# Fitting a minibinder to a DUF2993 protein

The surface this binder covers is mostly loop, rich in leucine and proline, with a few strand residues alongside. It belongs to a DUF2993 domain-containing protein from Actinomycetes, and the binder is a helical miniprotein of 71 residues.

Target sequence: MTASTLTLEGVRYNGFALKEVDGEQVRTMHFTVDTLRIGDLVQRGGLTGDDSVRVAARPGSVSTITEGPIELYTRKLTGTLNVAGYPLVPMELSPESLLIPDLDLGFLELPKLTFTDAVVRNVELDGGKLFIPGANIAPE

Starting binder: QSERAKRFYKKAKKLYEKYKKENPKKAEKAKRLMDILENASEESKKFVARILEIQEAYYKKNGEDGIKLPP

Computed backbone of the complex, before any changes:
Amino acid sequence: MTASTLTLEGVRYNGFALKEVDGEQVRTMHFTVDTLRIGDLVQRGGLTGDDSVRVAARPGSVSTITEGPIELYTRKLTGTLNVAGYPLVPMELSPESLLIPDLDLGFLELPKLTFTDAVVRNVELDGGKLFIPGANIAPE
Amino acid sequence: QSERAKRFYKKAKKLYEKYKKENPKKAEKAKRLMDILENASEESKKFVARILEIQEAYYKKNGEDGIKLPP
């Protein structure tokens, strides 16, 4: 998934989780989120069950996932962290990164995080209600 | 070694003392923070301290305490 902005509201980090993909165990970062807001959403190969599908929101639009909790199991997140009152931080998060530990910090909540120029490799996304403005579904 | 980790340890300890009788669930969460900020690896301490700084920046703007523990 790519996005010009990715906003997570009510985000908690739950440590690592193993998820099965095609019979193999994949290590992921587990996030629990109340709401996702996704600017200029582009998703490849995962939303409809087709192997080569591109789903894109109308340019300039914000897609949402509401009515959480939303469970994200992510292999890699890259983007620039934007938090009011805090410096901009380029980030690359993965279970192999020295920047993120295998610790369940679910008792800590960040009310809002925004990443600009986000690339997210999700293995699984559970919960919530997805809305994609002007969705365009095309073969790659 | 991180001054951030030491600062947040002191804040977590104050929250533990505040809640240990009145709200045992919050006190347990404060105690978990104290343990991480004192005993975890340096990388884990840095990560947790960064989370708490972000939380502090958000809540200070809204006039609230820097560390917020959910119910």

At the start, the binder's third helix lies against target residues including P101, L105, L108 and L110, while its second helix and tail loop meet the target's F107. Nothing here is measured: structures and binding effects all come from a model. Each round mutates the best design so far, called the reference.

## Round 1: A57->F

The binder's A57, on helix 3, only grazes the target's A84 and G85. The bottom line on A57->F is improved predicted binding.

Phenylalanine rests against both residues, probably filling space that a methyl group cannot, and the binder's Y58 gains a hydrogen bond to the target's K112 backbone. This variant becomes the reference.

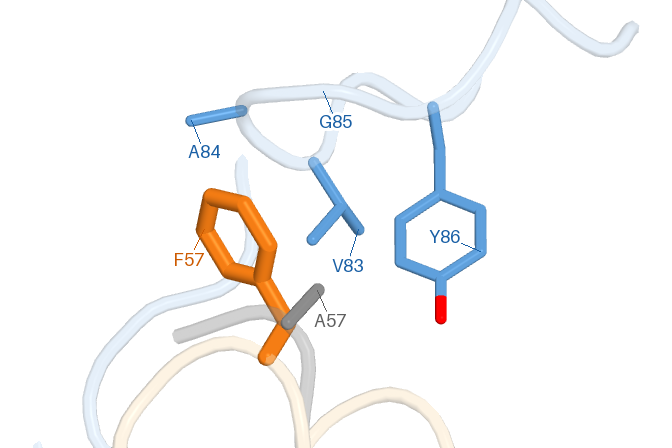
A57->F beside target V83, A84, G85 and Y86, with the old side chain gray, the new one orange and the target's residues blue. Only one of the repeated predictions is pictured each time, with dashes for its possible hydrogen bonds; the text follows the consensus of the predictions, so the two can differ.

## Round 2: F47->Y

The binder's F47, on helix 3, sits among the target's Y13, I100, P101 and L105. Our calculations indicate that F47->Y strongly disfavors complex formation.

The model finds no reliable placement for this variant. The added hydroxyl may be costly to bury in such nonpolar surroundings, and F47 stays.

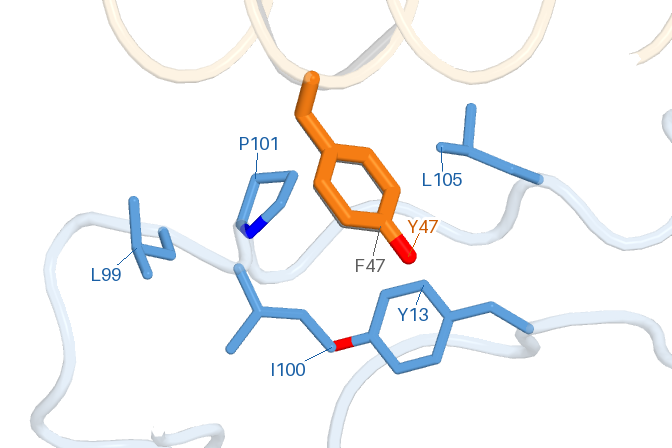
F47->Y near target Y13, I100, P101 and L105.

## Round 3: F47->Q

Glutamine now replaces the same ring, which touches the target's Y13, I100, P101 and L105. The F47->Q variant is predicted to bind far less avidly than the reference.

There is again no trustworthy pose, but a polar amide is presumably a poor substitute for a broad hydrophobic face. The reference stands.

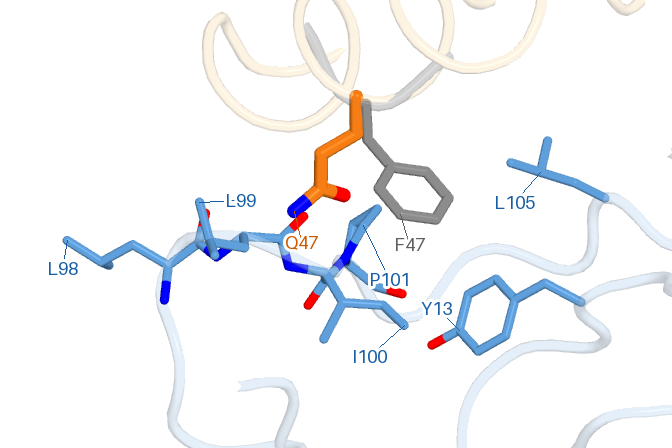
F47->Q laid onto the earlier design's pose, near target Y13, I100, P101 and L105.

## Round 4: Q55->M

The binder's Q55, on helix 3, hydrogen-bonds to the target's E109 backbone. With Q55->M, predicted binding comes out stronger than for the reference.

Methionine trades that bond for packing against the target's L110, which suggests this spot suits a flexible nonpolar chain. Elsewhere, binder I36 gains contact with target F107, binder I51 and L52 leave target L108, and binder R32 loses its bond to the target's D104 backbone. M55 is carried forward.

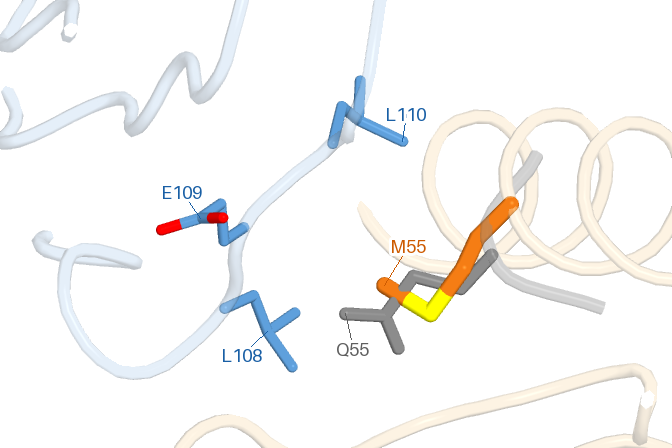
Q55->M beside target L108, E109 and L110.

## Round 5: K29->N and P70->L

The binder's K29, on helix 2, touches the target's F107, while P70 in its tail touches both F107 and L108. The bottom line on this pair is better computed binding.

N29 still meets F107. L70 contacts the target's R12, F107 and E109 and forms a backbone-to-backbone hydrogen bond with F107. Unlike proline, leucine has a backbone NH to donate, which may help, though neither mutation is tested alone.

Binder L52 and M55 now reach target L108, and binder L69 reaches F107, while binder I36 and F57 lose target F107 and Y86, respectively. Both mutations join the reference.

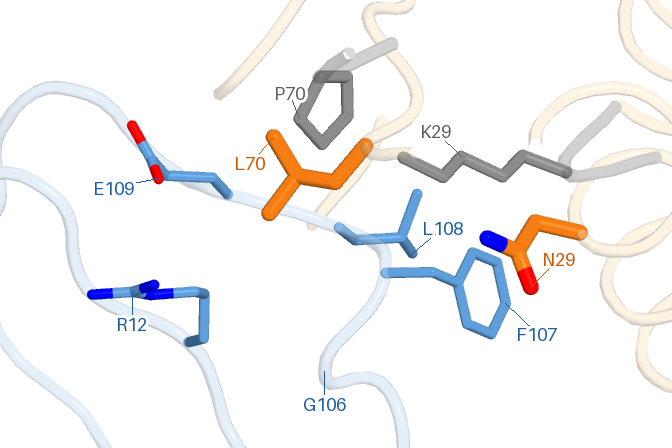
P70->L and K29->N around target R12, F107, L108 and E109.

## Round 6: L69->H

The binder's L69, in the tail, leans on the target's F107. Our calculations indicate that L69->H makes complex formation much less favorable.

Histidine finds no lasting contact. Although binder P71 picks up F107, neighboring L70 loses its backbone bond and its contact with target E109. L69, which stays, may help hold the tail in position.

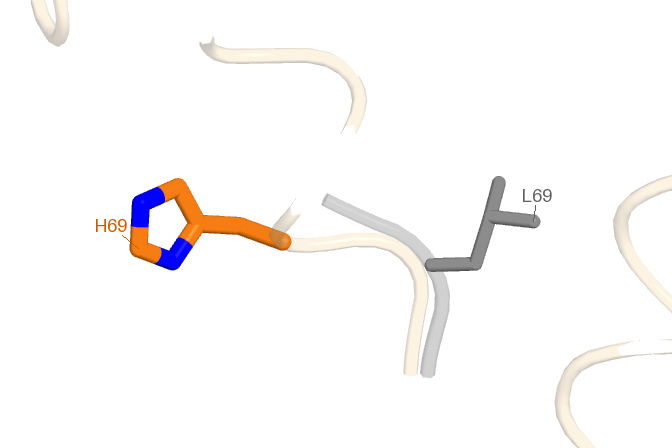
L69->H with the old binder laid onto the new pose and no target residue close enough to draw.

## Round 7: F47->Y and E53->H

The binder's F47 contacts the target's Y13, I100, P101 and L105, while E53, on the same helix, has no steady partner in the reference. The double variant is expected to bind less avidly.

Y47 keeps all those contacts except Y13, and H53 engages nothing consistently. Tyrosine is the likelier cause given round 2, though the contacts do not explain the smaller penalty here. Neither mutation is kept.

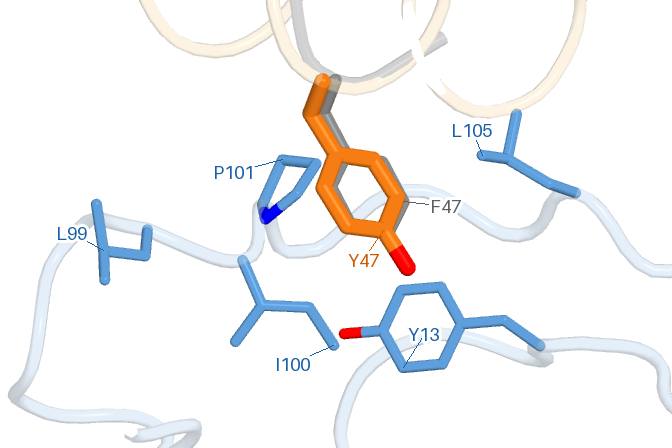
F47->Y in the double variant, near target Y13, I100, P101 and L105.

## Round 8: M55->I and L70->F

The binder's M55 touches the target's L108, and its L70 touches target R12, F107 and E109. With M55->I and L70->F, modelled binding comes out weaker.

I55 reaches target L108, E109 and L110, F70 preserves leucine's contacts and backbone bond, and binder F57 shifts from target V83 to G85. These contacts offer no clear explanation. The reference is unchanged.

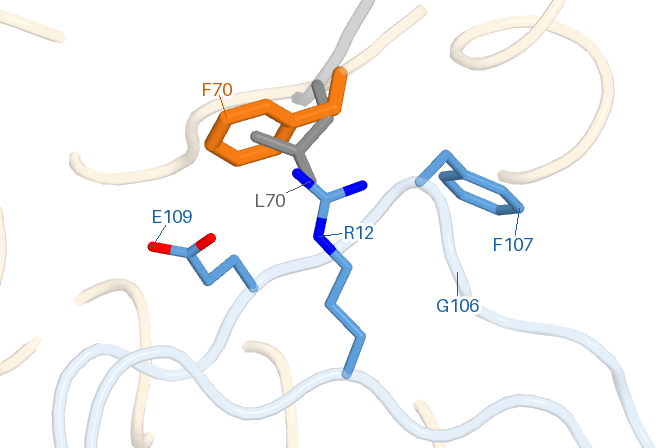
L70->F beside target R12, G106, F107 and E109.

## Round 9: F57->Y

In the reference, the binder's F57 rests on the target's V83 and A84. The bottom line on F57->Y is that predicted binding is essentially unaffected.

Tyrosine lies against target A84 and G85 and hydrogen-bonds to the A84 backbone, perhaps offsetting the lost V83 contact. F57 remains.

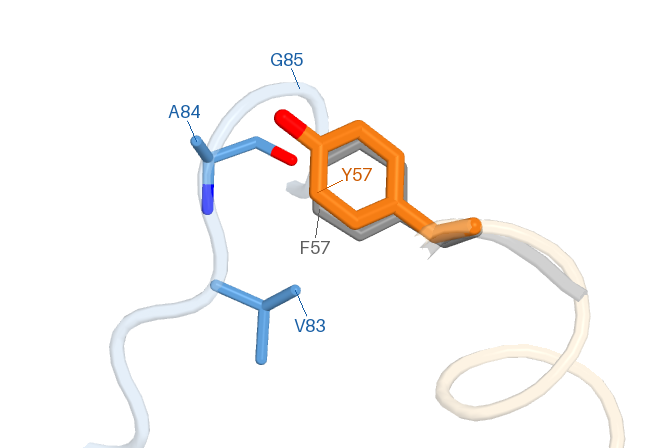
F57->Y beside target V83, A84 and G85.

## Round 10: I54->F and M55->Y

On helix 3, the binder's I54 and M55 contact the target's L110 and L108, respectively. Our calculations indicate that this pair of mutations heavily disfavors the complex.

F54 meets target L113 instead. Y55 lies along target E109, L110 and P111, bonding to the backbones of the first two. Binder K68 gains packing and a backbone bond with E109, and binder I36 regains target F107, but binder L52 loses L108. Two rings may distort the fit despite the added bonds, and both are dropped.

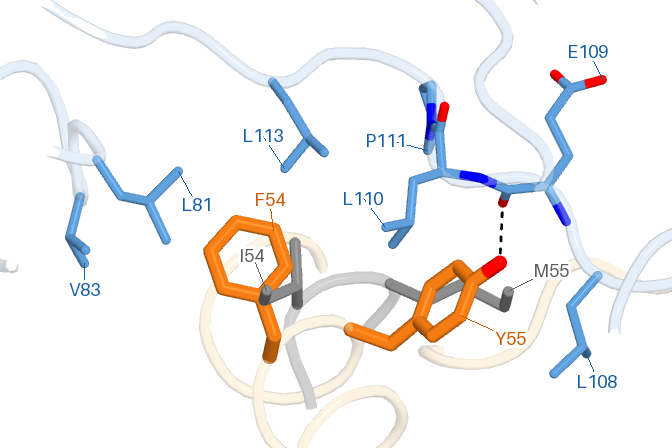
M55->Y and I54->F among target L108, E109, L110, P111 and L113.

## Round 11: M55->Y

This time only the binder's M55, which touches the target's L108, changes. The M55->Y variant is expected to bind much less avidly than the reference.

Tyrosine contacts target E109 and L110 in place of L108, and binder F57 slides from target V83 to G85. This mutation is enough for a large predicted loss, possibly because the ring is too bulky here. M55 stays.

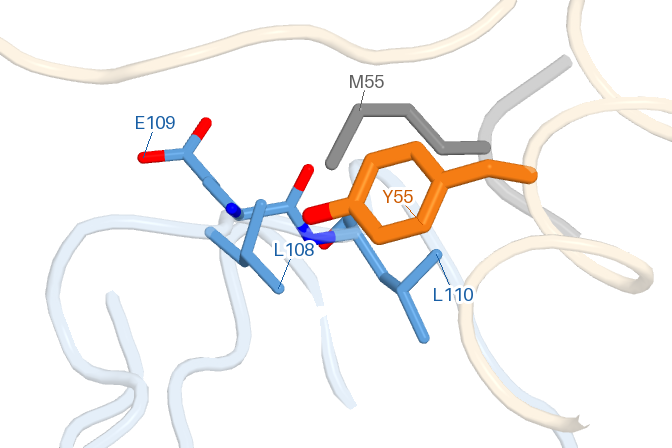
M55->Y beside target L108, E109 and L110.

## Round 12: F47->Y and F57->M

The binder's F47 sits against the target's Y13, I100, P101 and L105, and its F57 against target V83 and A84. With both mutations, computed binding comes out far weaker.

Y47 again lacks the Y13 contact, and M57 retains only V83. The result fits the earlier F47->Y rounds, but methionine's share cannot be separated out. Neither is adopted.

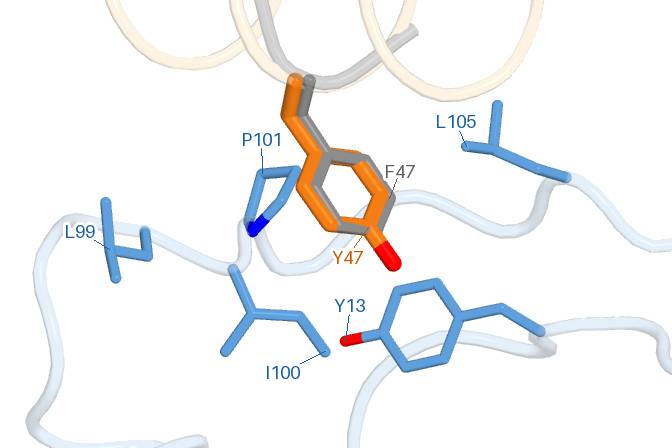
F47->Y in this variant, near target Y13, I100, P101 and L105.

## Round 13: L33->D

The binder's L33, on helix 2, presses against the target's F107. The bottom line on L33->D is much poorer predicted binding.

No dependable pose emerges. A negative charge is probably unwelcome against the nonpolar ring, and aspartate also tends to destabilize helices. L33 is retained.

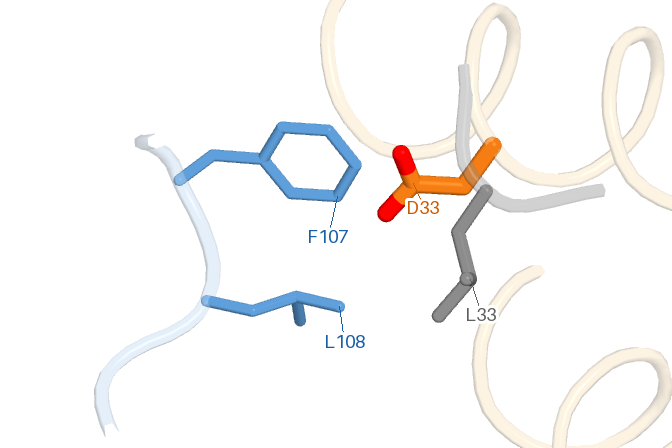
L33->D laid onto the earlier design's pose, beside target F107 and L108.

## Round 14: N29->K and L70->V

The binder's N29, here returned to lysine, touches the target's F107, while its L70 spans target R12, F107 and E109. Our calculations indicate that the two mutations disfavor complex formation.

K29 still meets F107. V70 keeps the backbone bond and the F107 and E109 contacts but misses R12. Valine's shorter reach may matter, although lysine could contribute too. The reference holds.

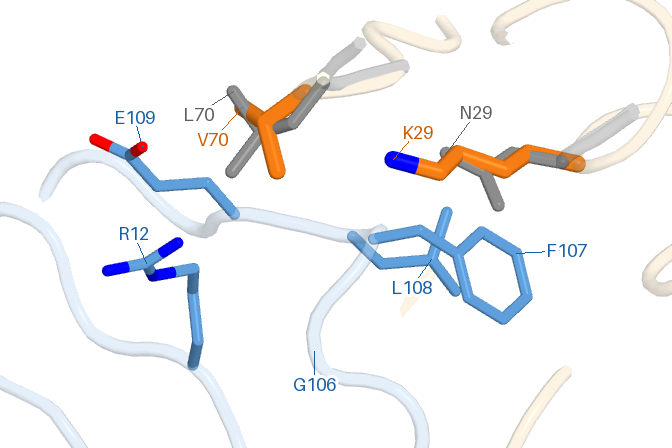
L70->V and N29->K around target R12, F107, L108 and E109.

## Round 15: F47->V and K68->I

The binder's F47 nestles among the target's Y13, I100, P101 and L105, while K68 in its tail just brushes target F107 and L108. This variant is predicted to bind less avidly than the reference.

V47 reaches only P101, and I68 merely skims target F107, L108 and E109. Lost packing at position 47 is a plausible cause, though it is not isolated. Both mutations are discarded.

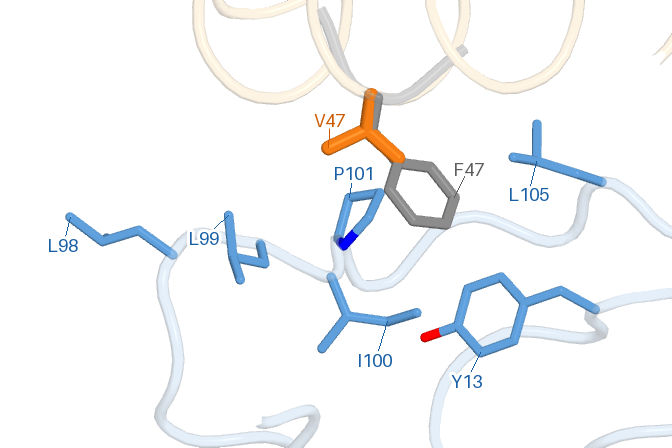
F47->V near target Y13, I100, P101 and L105.

## Round 16: M55->L

Leucine replaces the binder's M55, which lies against the target's L108. With M55->L, predicted binding comes out weaker than for the reference.

L55 touches target L108 and L110, and binder Y58 gains target V83, so lost contacts are not the explanation. Methionine's unbranched chain may simply settle in more easily, and it stays.

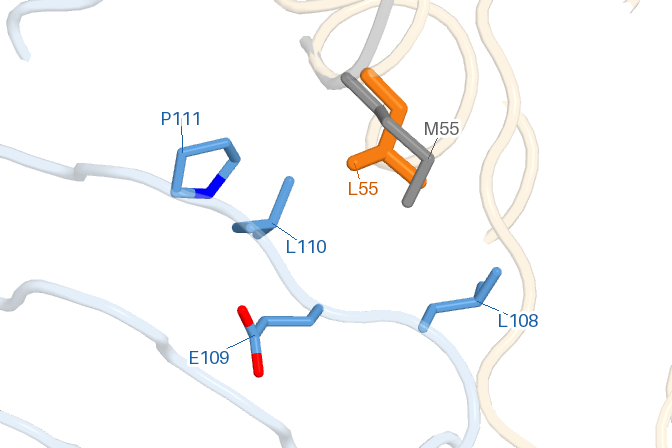
M55->L beside target L108, E109, L110 and P111.

## What this target wants from a binder

The best design comes from round 5. It carries K29->N, Q55->M, A57->F and P70->L, has a confidently modelled interface, and is predicted to bind far better than the start.

Final binder: QSERAKRFYKKAKKLYEKYKKENPKKAENAKRLMDILENASEESKKFVARILEIMEFYYKKNGEDGIKLLP

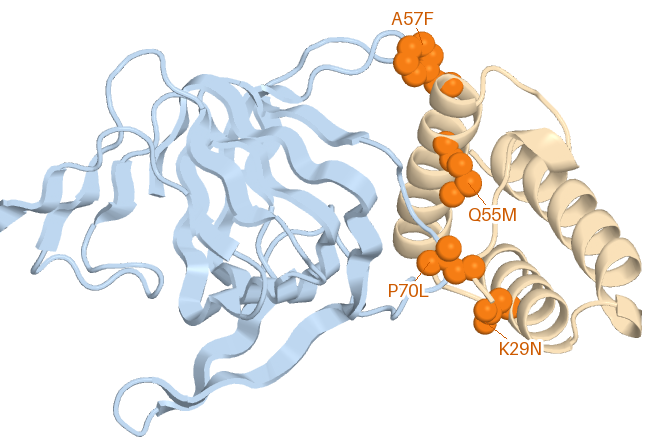
The final complex, with the target pale blue, the binder pale orange and the side chains that differ from the start as orange spheres.

The predictions favor closely fitted nonpolar side chains along the binder's helix 3. Position 47 prefers phenylalanine against the target's Y13, I100, P101 and L105. Position 55 prefers methionine near target L108, and position 57 takes either phenylalanine or tyrosine beside target A84. Binder I51 and I54 cover target L110, while binder Y58 bonds to the target's K112 backbone.

Around the target's F107, the favored arrangement is leucine at binder positions 33, 69 and 70, with a backbone hydrogen bond from position 70. N29 accompanies them, though its own contribution is unknown.

The predictions argue against polar or small replacements at binder position 47, branched or aromatic ones at 55, aspartate at 33 and histidine at 69. On this surface, fit appears to matter more than extra contacts or hydrogen bonds.